A lone tryptophan on a helix is the most distinctive residue of this site, which it shares with a largely hydrophobic stretch of strands and loops. The target is a plastid lipid-associated protein/fibrillin conserved domain-containing protein from Ostreococcus, possibly just one domain of it, and the binder is a helical minibinder of 69 residues. Every complex here is a model, and every binding outcome is a prediction drawn from it rather than a measurement.

Target: MRRASSSRASSSSSSSSLFELVDASRRGVGVAPNDDARRDIERAIDALASTTRAKGDDARSNNAKSYARWELAYTTEKETLWLLGLKTRSKTRAFQTLREDAKTLSNEVVFNDGEVVFKVDAVVEESSRATMKFRFTAASLTFRDKFSIPIPPVGSGWFENVYVDDERRVSRDSRGDTLICVKVK

Starting binder: MKEELEKLLKKLSPGSRKQIEKISEYIDDIASGKDYDEDEFISAIEKVFKEDSKKVVMFLIVEVPEAID

The two are predicted to dock like this:
Amino acid sequence: MRRASSSRASSSSSSSSLFELVDASRRGVGVAPNDDARRDIERAIDALASTTRAKGDDARSNNAKSYARWELAYTTEKETLWLLGLKTRSKTRAFQTLREDAKTLSNEVVFNDGEVVFKVDAVVEESSRATMKFRFTAASLTFRDKFSIPIPPVGSGWFENVYVDDERRVSRDSRGDTLICVKVK
Amino acid sequence: MKEELEKLLKKLSPGSRKQIEKISEYIDDIASGKDYDEDEFISAIEKVFKEDSKKVVMFLIVEVPEAID
């Protein structure tokens, strides 16, 4: 159990502090909702959002920067955490790809270097100043790039890109979940 | 790990457990190159998915690679 220190908030850059916490977090796997580590990350995101607004950055500029392929570094989303924690599989990685030309979003969970891929596709219906709205259109499990089983697609929602730079992106969604990811080059 | 999956599957309703058996038979047919009713296969998956999406997804992730090796 670690005591929180208020002096940490007064001494360093908000983005540096956030990403150090994220690196220690095991992508959120096994972190309880009331864990101090999760609270520290949430406070650091709030500080980063405040700093971003003070610099005059906005959600439209952040949305424009978000079209890329991203690898998950941290999430609170329970379904994703469940997939990341499956003990039947190893080397599990998660990605989100946003494509501007196609107006699509694709989430992928990749097991065992691609032996199994769970993919969920969405259309981006609206990309406004504060949000990207999306609707899931297809989902599948693909085995060894050869055999695919369709999975019922479920859901729609929106998210806001709170922070985006050349390396990292932070977003919060309509269900109250956080995504922190690193750009894939 | 199959033992843990079997314990989880036993928590499904009798109807969903029957659908898991059908899905397993379809997986075996696919792996052996036999014809199968794709609509019925997908329907069986959807029926279990409605009760417990996590259990059917885990079942597929575990069983399909073993059948198609």

Residues numbered up to 69 belong to the binder, and all higher numbers, including that tryptophan, W82, belong to the target. The binder's fourth helix begins against W82, F111, L141 and F143, while its second and third helices lie along the target from F147 to P152.

The first trial is I30→V/D69→E. I30, in the second helix, rests on F147, and the terminal D69 grazes R144. Predicted binding is sharply reduced. V30 still reaches F147, while E69 comes near the like charge of E115. Repulsion or the smaller side chain at 30 may contribute, but such modest changes hardly explain the size of the loss.

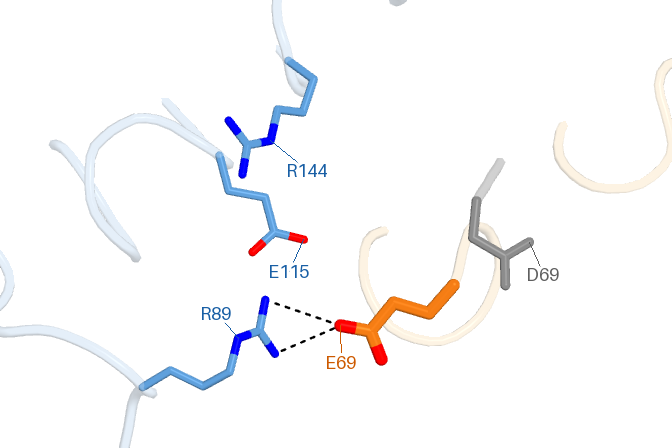
D69→E near target R89, E115 and R144, with the old side chain gray, the new one orange and target residues blue. These views use one predicted model apiece and draw its polar contacts as dashes; the text counts only contacts that most of the models share.

Still from the starting design comes L5→K/L9→V/P65→L. Neither first-helix leucine holds a steady target contact, and P65, in the fourth helix, leans on F143. The modelled interaction gets stronger, and this becomes the running best. The pose shifts, bringing L65 onto F111 and V116 and L8 onto W82. Leucine plausibly suits both the helix and this greasy surface better than proline, though the trial does not isolate it.

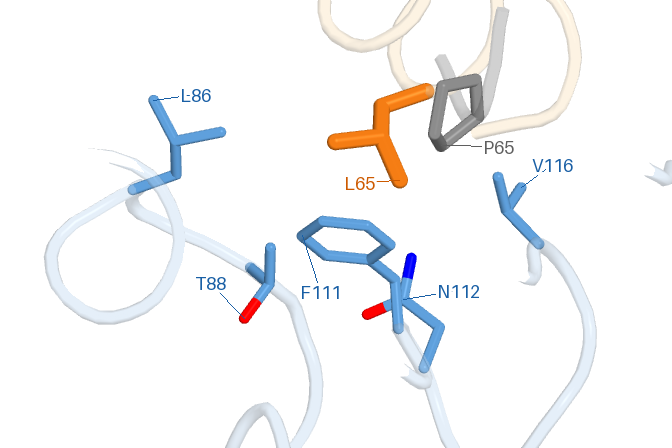
P65→L, with the old binder laid onto the new pose, beside target L86, T88, F111, N112 and V116.

In F41→M/K47→S/M58→K, the third helix's F41 touches I149, K47 has no regular partner, and M58 lies against E79 and W82. Predicted binding is essentially unchanged, so the running best stays. M41 keeps I149, and K58 stays on W82 while forming a salt bridge with E79, for no net gain.

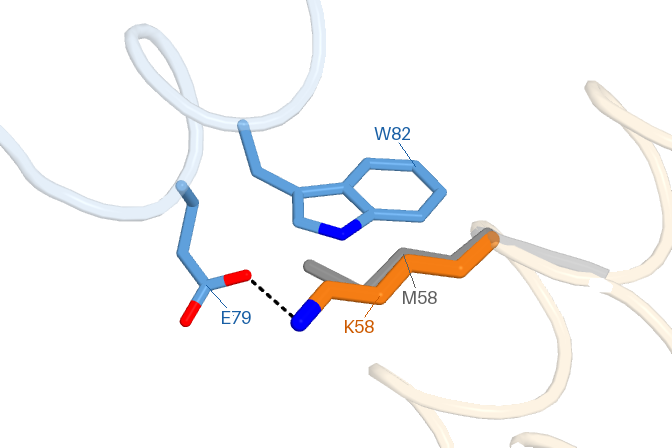
M58→K beside target E79 and W82.

V57→W/I61→D alters the middle of the fourth helix, where V57 meets F118 and I61 nestles among L83, F111, F118 and L141. The pair is expected to hurt badly and is dropped. The model cannot place this binder reliably, so there are no new contacts to read. Burying a carboxylate among hydrocarbons is probably costly, and the tryptophan may not fit either.

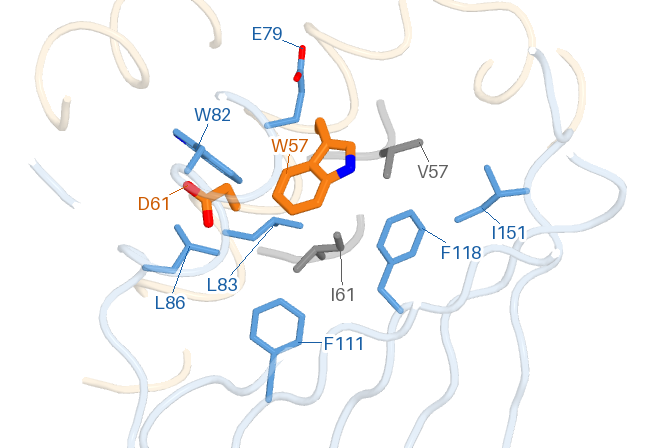
V57→W/I61→D, laid onto the earlier design's pose, with target L83, F111, F118 and neighbours.

Next is M58→L/V64→W, replacing the methionine on E79 and W82 and a valine seated among V116, L141 and F143. This variant is predicted to bind far more weakly. L58 touches W82 and L83, while W64 lies on F143 and I149, having left V116 and L141. The indole may be too large for the valine's seat.

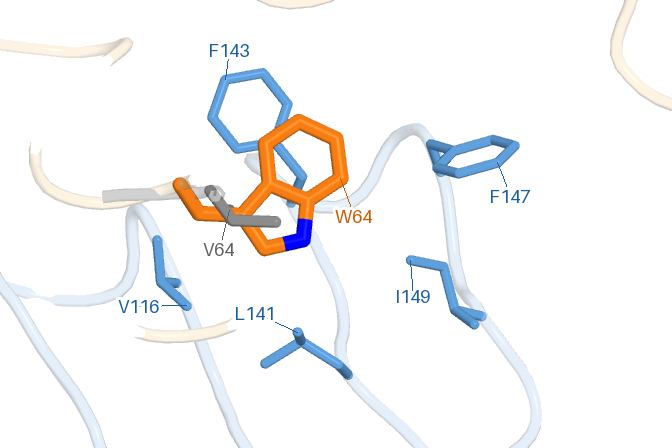
V64→W among target V116, L141, F143, F147 and I149.

S53→P/M58→K pairs a serine that makes no lasting target contact with that same methionine. Predicted binding is improved, and both replacements are carried forward. K58 again bridges to E79 and lies along W82, and L60 picks up I149. P53 stays clear of the target, but proline often suits the start of a helix and may steady this one. That could explain why the earlier combination containing K58 gained nothing.

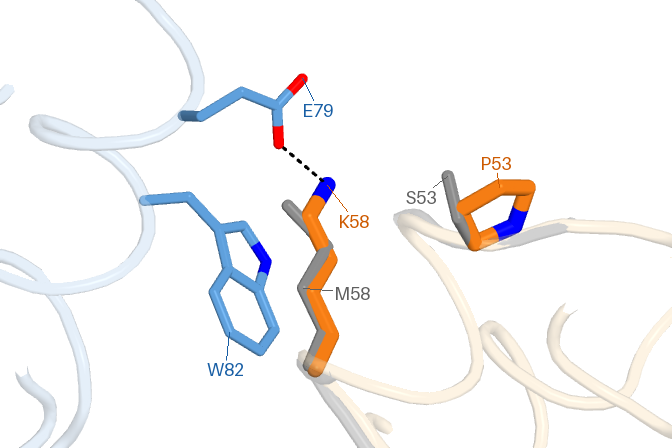
S53→P/M58→K with target E79 and W82.

L8→I/Y26→S/I30→M/I68→A ranges across the binder. L8 touches W82, Y26 has no steady partner, I30 meets F143 and F147, and I68 spreads over E115, V116, F143 and R144. The set is expected to enhance affinity and becomes the running best. I8 leaves W82, which now hydrogen-bonds with E4, and I27 gains I149. M30 keeps F147, A68 keeps F143, and S26 remains off the target. The replaced positions lose contacts overall, so a better fit elsewhere is possible, but none can be singled out.

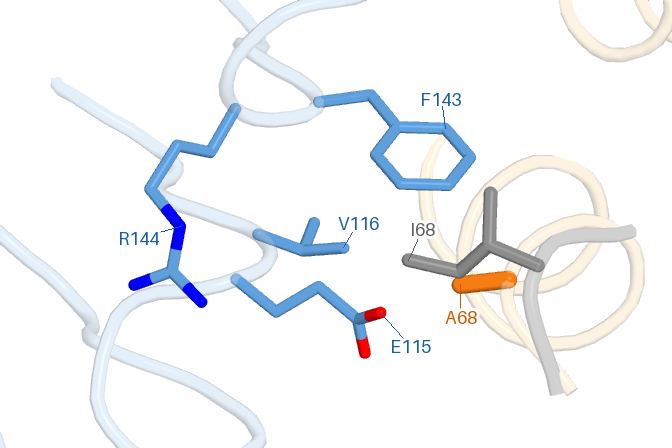
I68→A beside target E115, V116, F143 and R144.

K54→G/K58→R changes two lysines. In the running best, K54 holds the salt bridge to E79, close to the like charge of R175, and K58 lies on W82. The modelled interaction stays about as strong, and the lysines remain. G54 loses touch, but R58 takes over E79 while keeping W82, suggesting that either position can supply the charge.

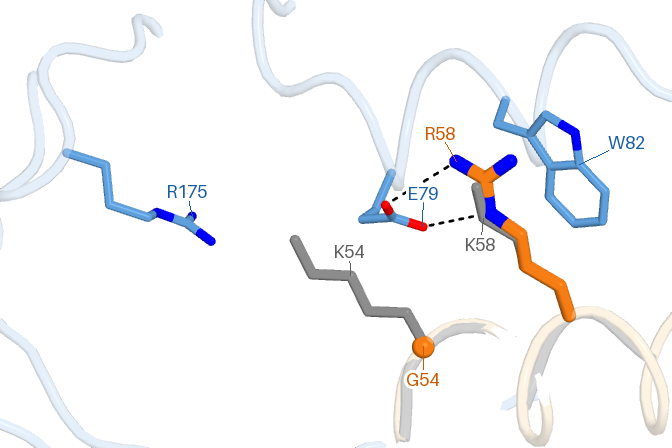
K54→G/K58→R near target E79, W82 and R175.

With K54→N/A68→D, the residues replaced are the lysine paired with E79 and the alanine on F143. No real change in affinity is expected, and neither replacement is kept. N54 only brushes E79. D68 forms salt bridges with R89 and R144 and a hydrogen bond with N112, but also sits near E115. Repulsion and the lost bridge at 54 may cancel the gains.

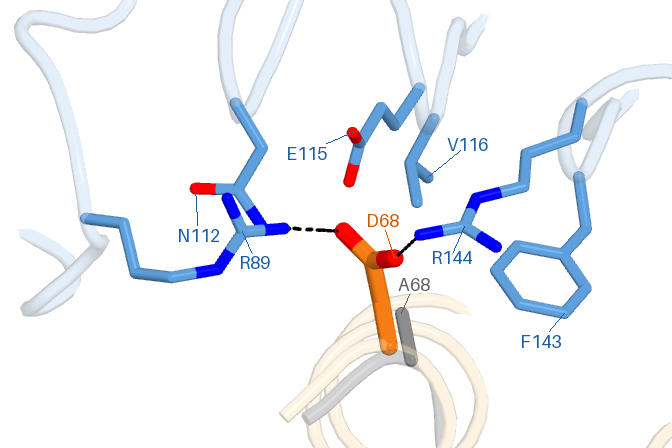
A68→D among target R89, N112, E115, V116, F143 and R144.

E4→D/F41→G/I45→V/D69→G shortens side chains throughout. E4 hydrogen-bonds with W82, F41 rests on I149, I45 grazes it, and D69 pairs with R89. The modelled interaction gets much weaker. D4 no longer reaches W82, G41 and V45 leave the target, and G69 holds R89 only through a backbone hydrogen bond. Uncovering I149 is a likely cost, and glycine may also loosen the third helix.

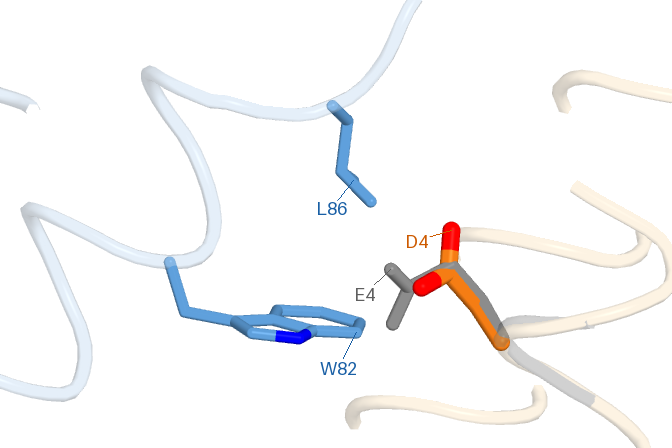
E4→D near target W82 and L86.

I8→R/F41→Y/A67→Y involves an isoleucine away from the target, the phenylalanine on I149, and an alanine skimming F143. These replacements are expected to reduce affinity greatly. R8 brushes W82, Y41 moves to P150 and hydrogen-bonds with its backbone, and Y67 lies on F143 and F147, while A68 loses F143. The new rings may disturb the existing fit more than they add to it.

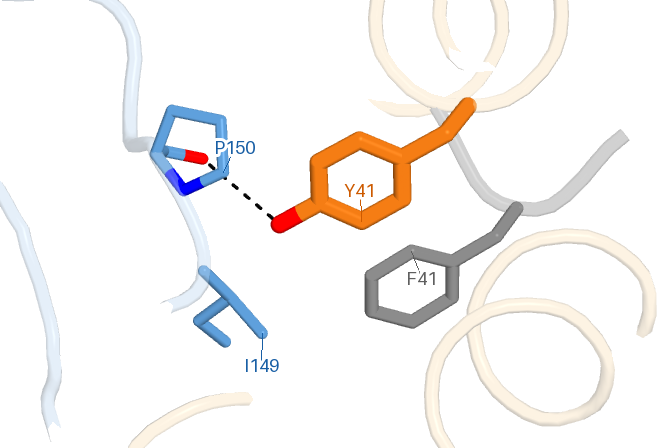
F41→Y beside target I149 and P150.

Back on the fourth helix, L60→M/I61→M/A68→R replaces the leucine on I151, the isoleucine in the hydrophobic cluster and the alanine on F143. Predicted binding is reduced. M60 keeps I151, but M61 loses F111 and R68 finds no steady partner. Flexible methionine may fill the cluster less snugly than branched isoleucine, though the other replacements could share the cost.

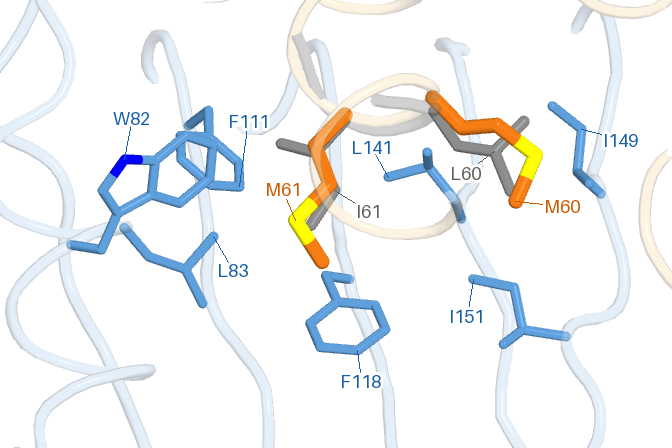
L60→M/I61→M with target L83, F111, F118, L141, I151 and neighbours.

In I8→M/F49→Y/V64→W, I8 is off the target, F49 covers P152 and V154, and V64 contacts V116, L141, F143 and F147. The result is predicted to bind much more weakly. M8 stays away, Y49 hydrogen-bonds with the P152 backbone, and W64 retains only V116 and F143. Tryptophan at 64 has now accompanied a large loss twice, with different partners, making crowding the leading suspect.

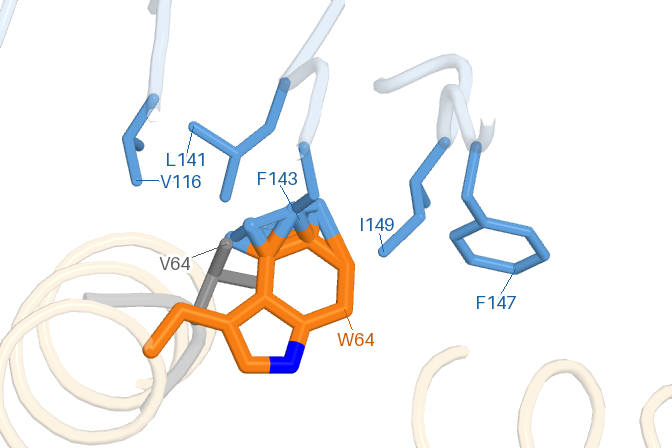
V64→W with target V116, L141, F143, F147 and I149.

E4→L/I8→K/F41→L/A68→L changes the hydrogen-bond partner of W82, the non-contacting I8, and the residues on I149 and F143. The combination is expected to hurt. L4 and L41 only graze W82 and I149 respectively, and K8 stays off the target. L68 spreads onto E115 and R144, while V64 loses F147. Thinner cover of I149 and more bulk at 68 are both possible causes.

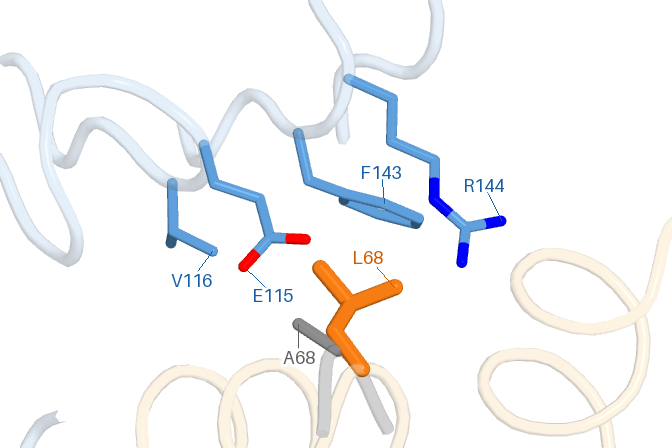
A68→L beside target E115, V116, F143 and R144.

I42→Q/F49→Y stays within the third helix, where I42 skims P150 and F49 sits on P152 and V154. Predicted binding holds level, and the running best stands. Q42 settles against P150, and Y49 keeps the phenylalanine's contacts while hydrogen-bonding with the P152 backbone. Tyrosine seems tolerated here, which further implicates W64 in the earlier loss.

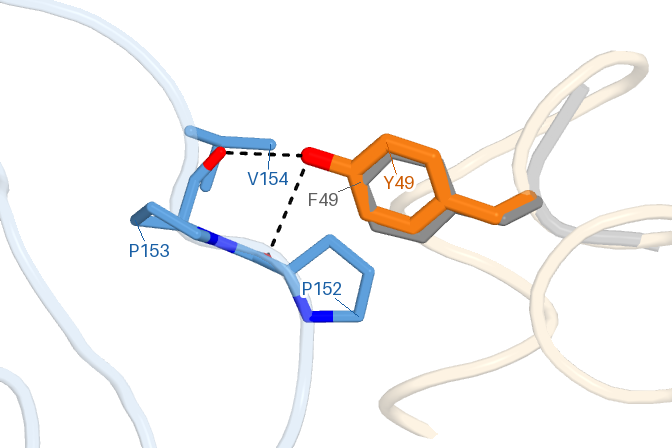
F49→Y beside target P152, P153 and V154.

K54→R/D69→E preserves the charges of the residues bridging to E79 and R89. The variant is predicted to bind about as tightly and is not adopted. Both longer side chains only brush their former partners, so these salt bridges appear to contribute little. E69 is evidently not harmful in every setting.

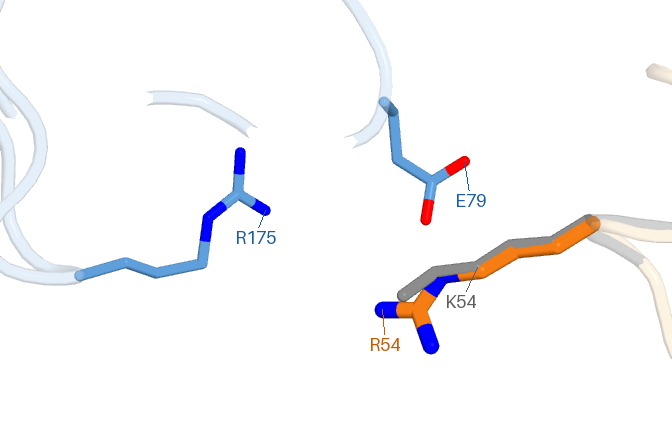
K54→R near target E79 and R175.

E4→D/A68→G trims the glutamate bonded to W82 and the alanine on F143. Again predicted binding is about the same, leaving the running best in place. D4 gives up W82, and G68 trades F143 for a backbone hydrogen bond with R89. Since D4 is tolerated here, the large loss in its earlier trial more likely arose at 41, 45 or 69.

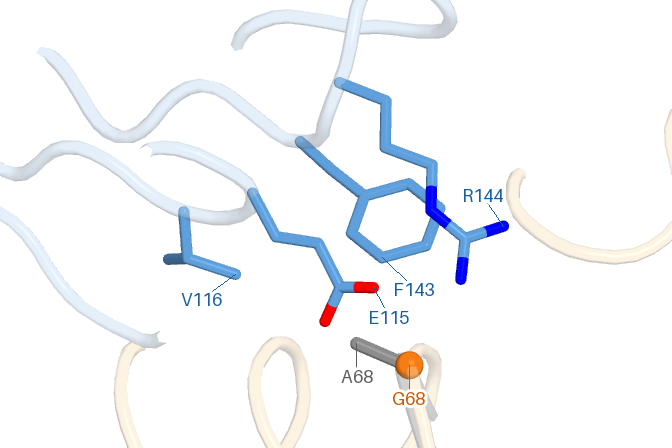
A68→G near target E115, V116, F143 and R144.

The best design overall carries L5→K/L8→I/L9→V/Y26→S/I30→M/S53→P/M58→K/P65→L/I68→A. It is predicted to bind far more tightly than the start, with a confidently modelled interface.

Final binder: MKEEKEKIVKKLSPGSRKQIEKISESIDDMASGKDYDEDEFISAIEKVFKEDPKKVVKFLIVEVLEAAD

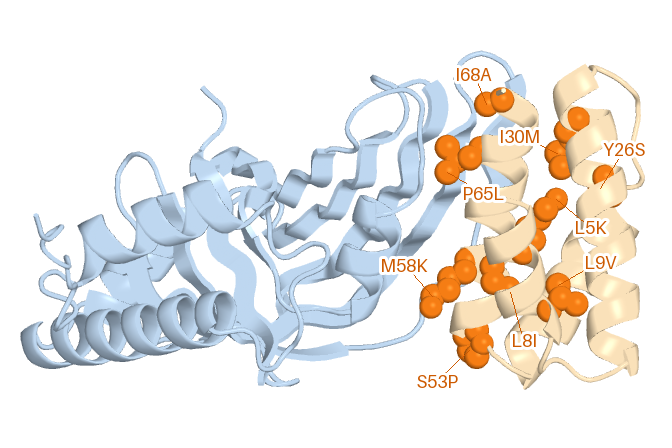
The final complex, target pale blue and binder pale orange, with side chains that differ from the start as orange spheres.

For this target, the predictions favor an aliphatic face on the fourth helix: isoleucine at 61 among L83, F111, F118 and L141, compact valines at 57 and 64, leucine at 60 on I151, and leucine at 65 on F111 and V116. Alongside it, they favor methionine at 30 on F147, phenylalanine or methionine at 41 on I149, and an aromatic ring at 49 over P152 and V154. Proline at 53 and a long basic side chain at 58, lying on W82 near E79, also fit well. The polar rim is forgiving, with 54 and 68 accepting several residues and extra salt bridges bringing no clear predicted gain. What to avoid, judging from combined replacements, is charge at 61, tryptophan at 57 or 64, and stripping away the hydrophobic side chain at 41.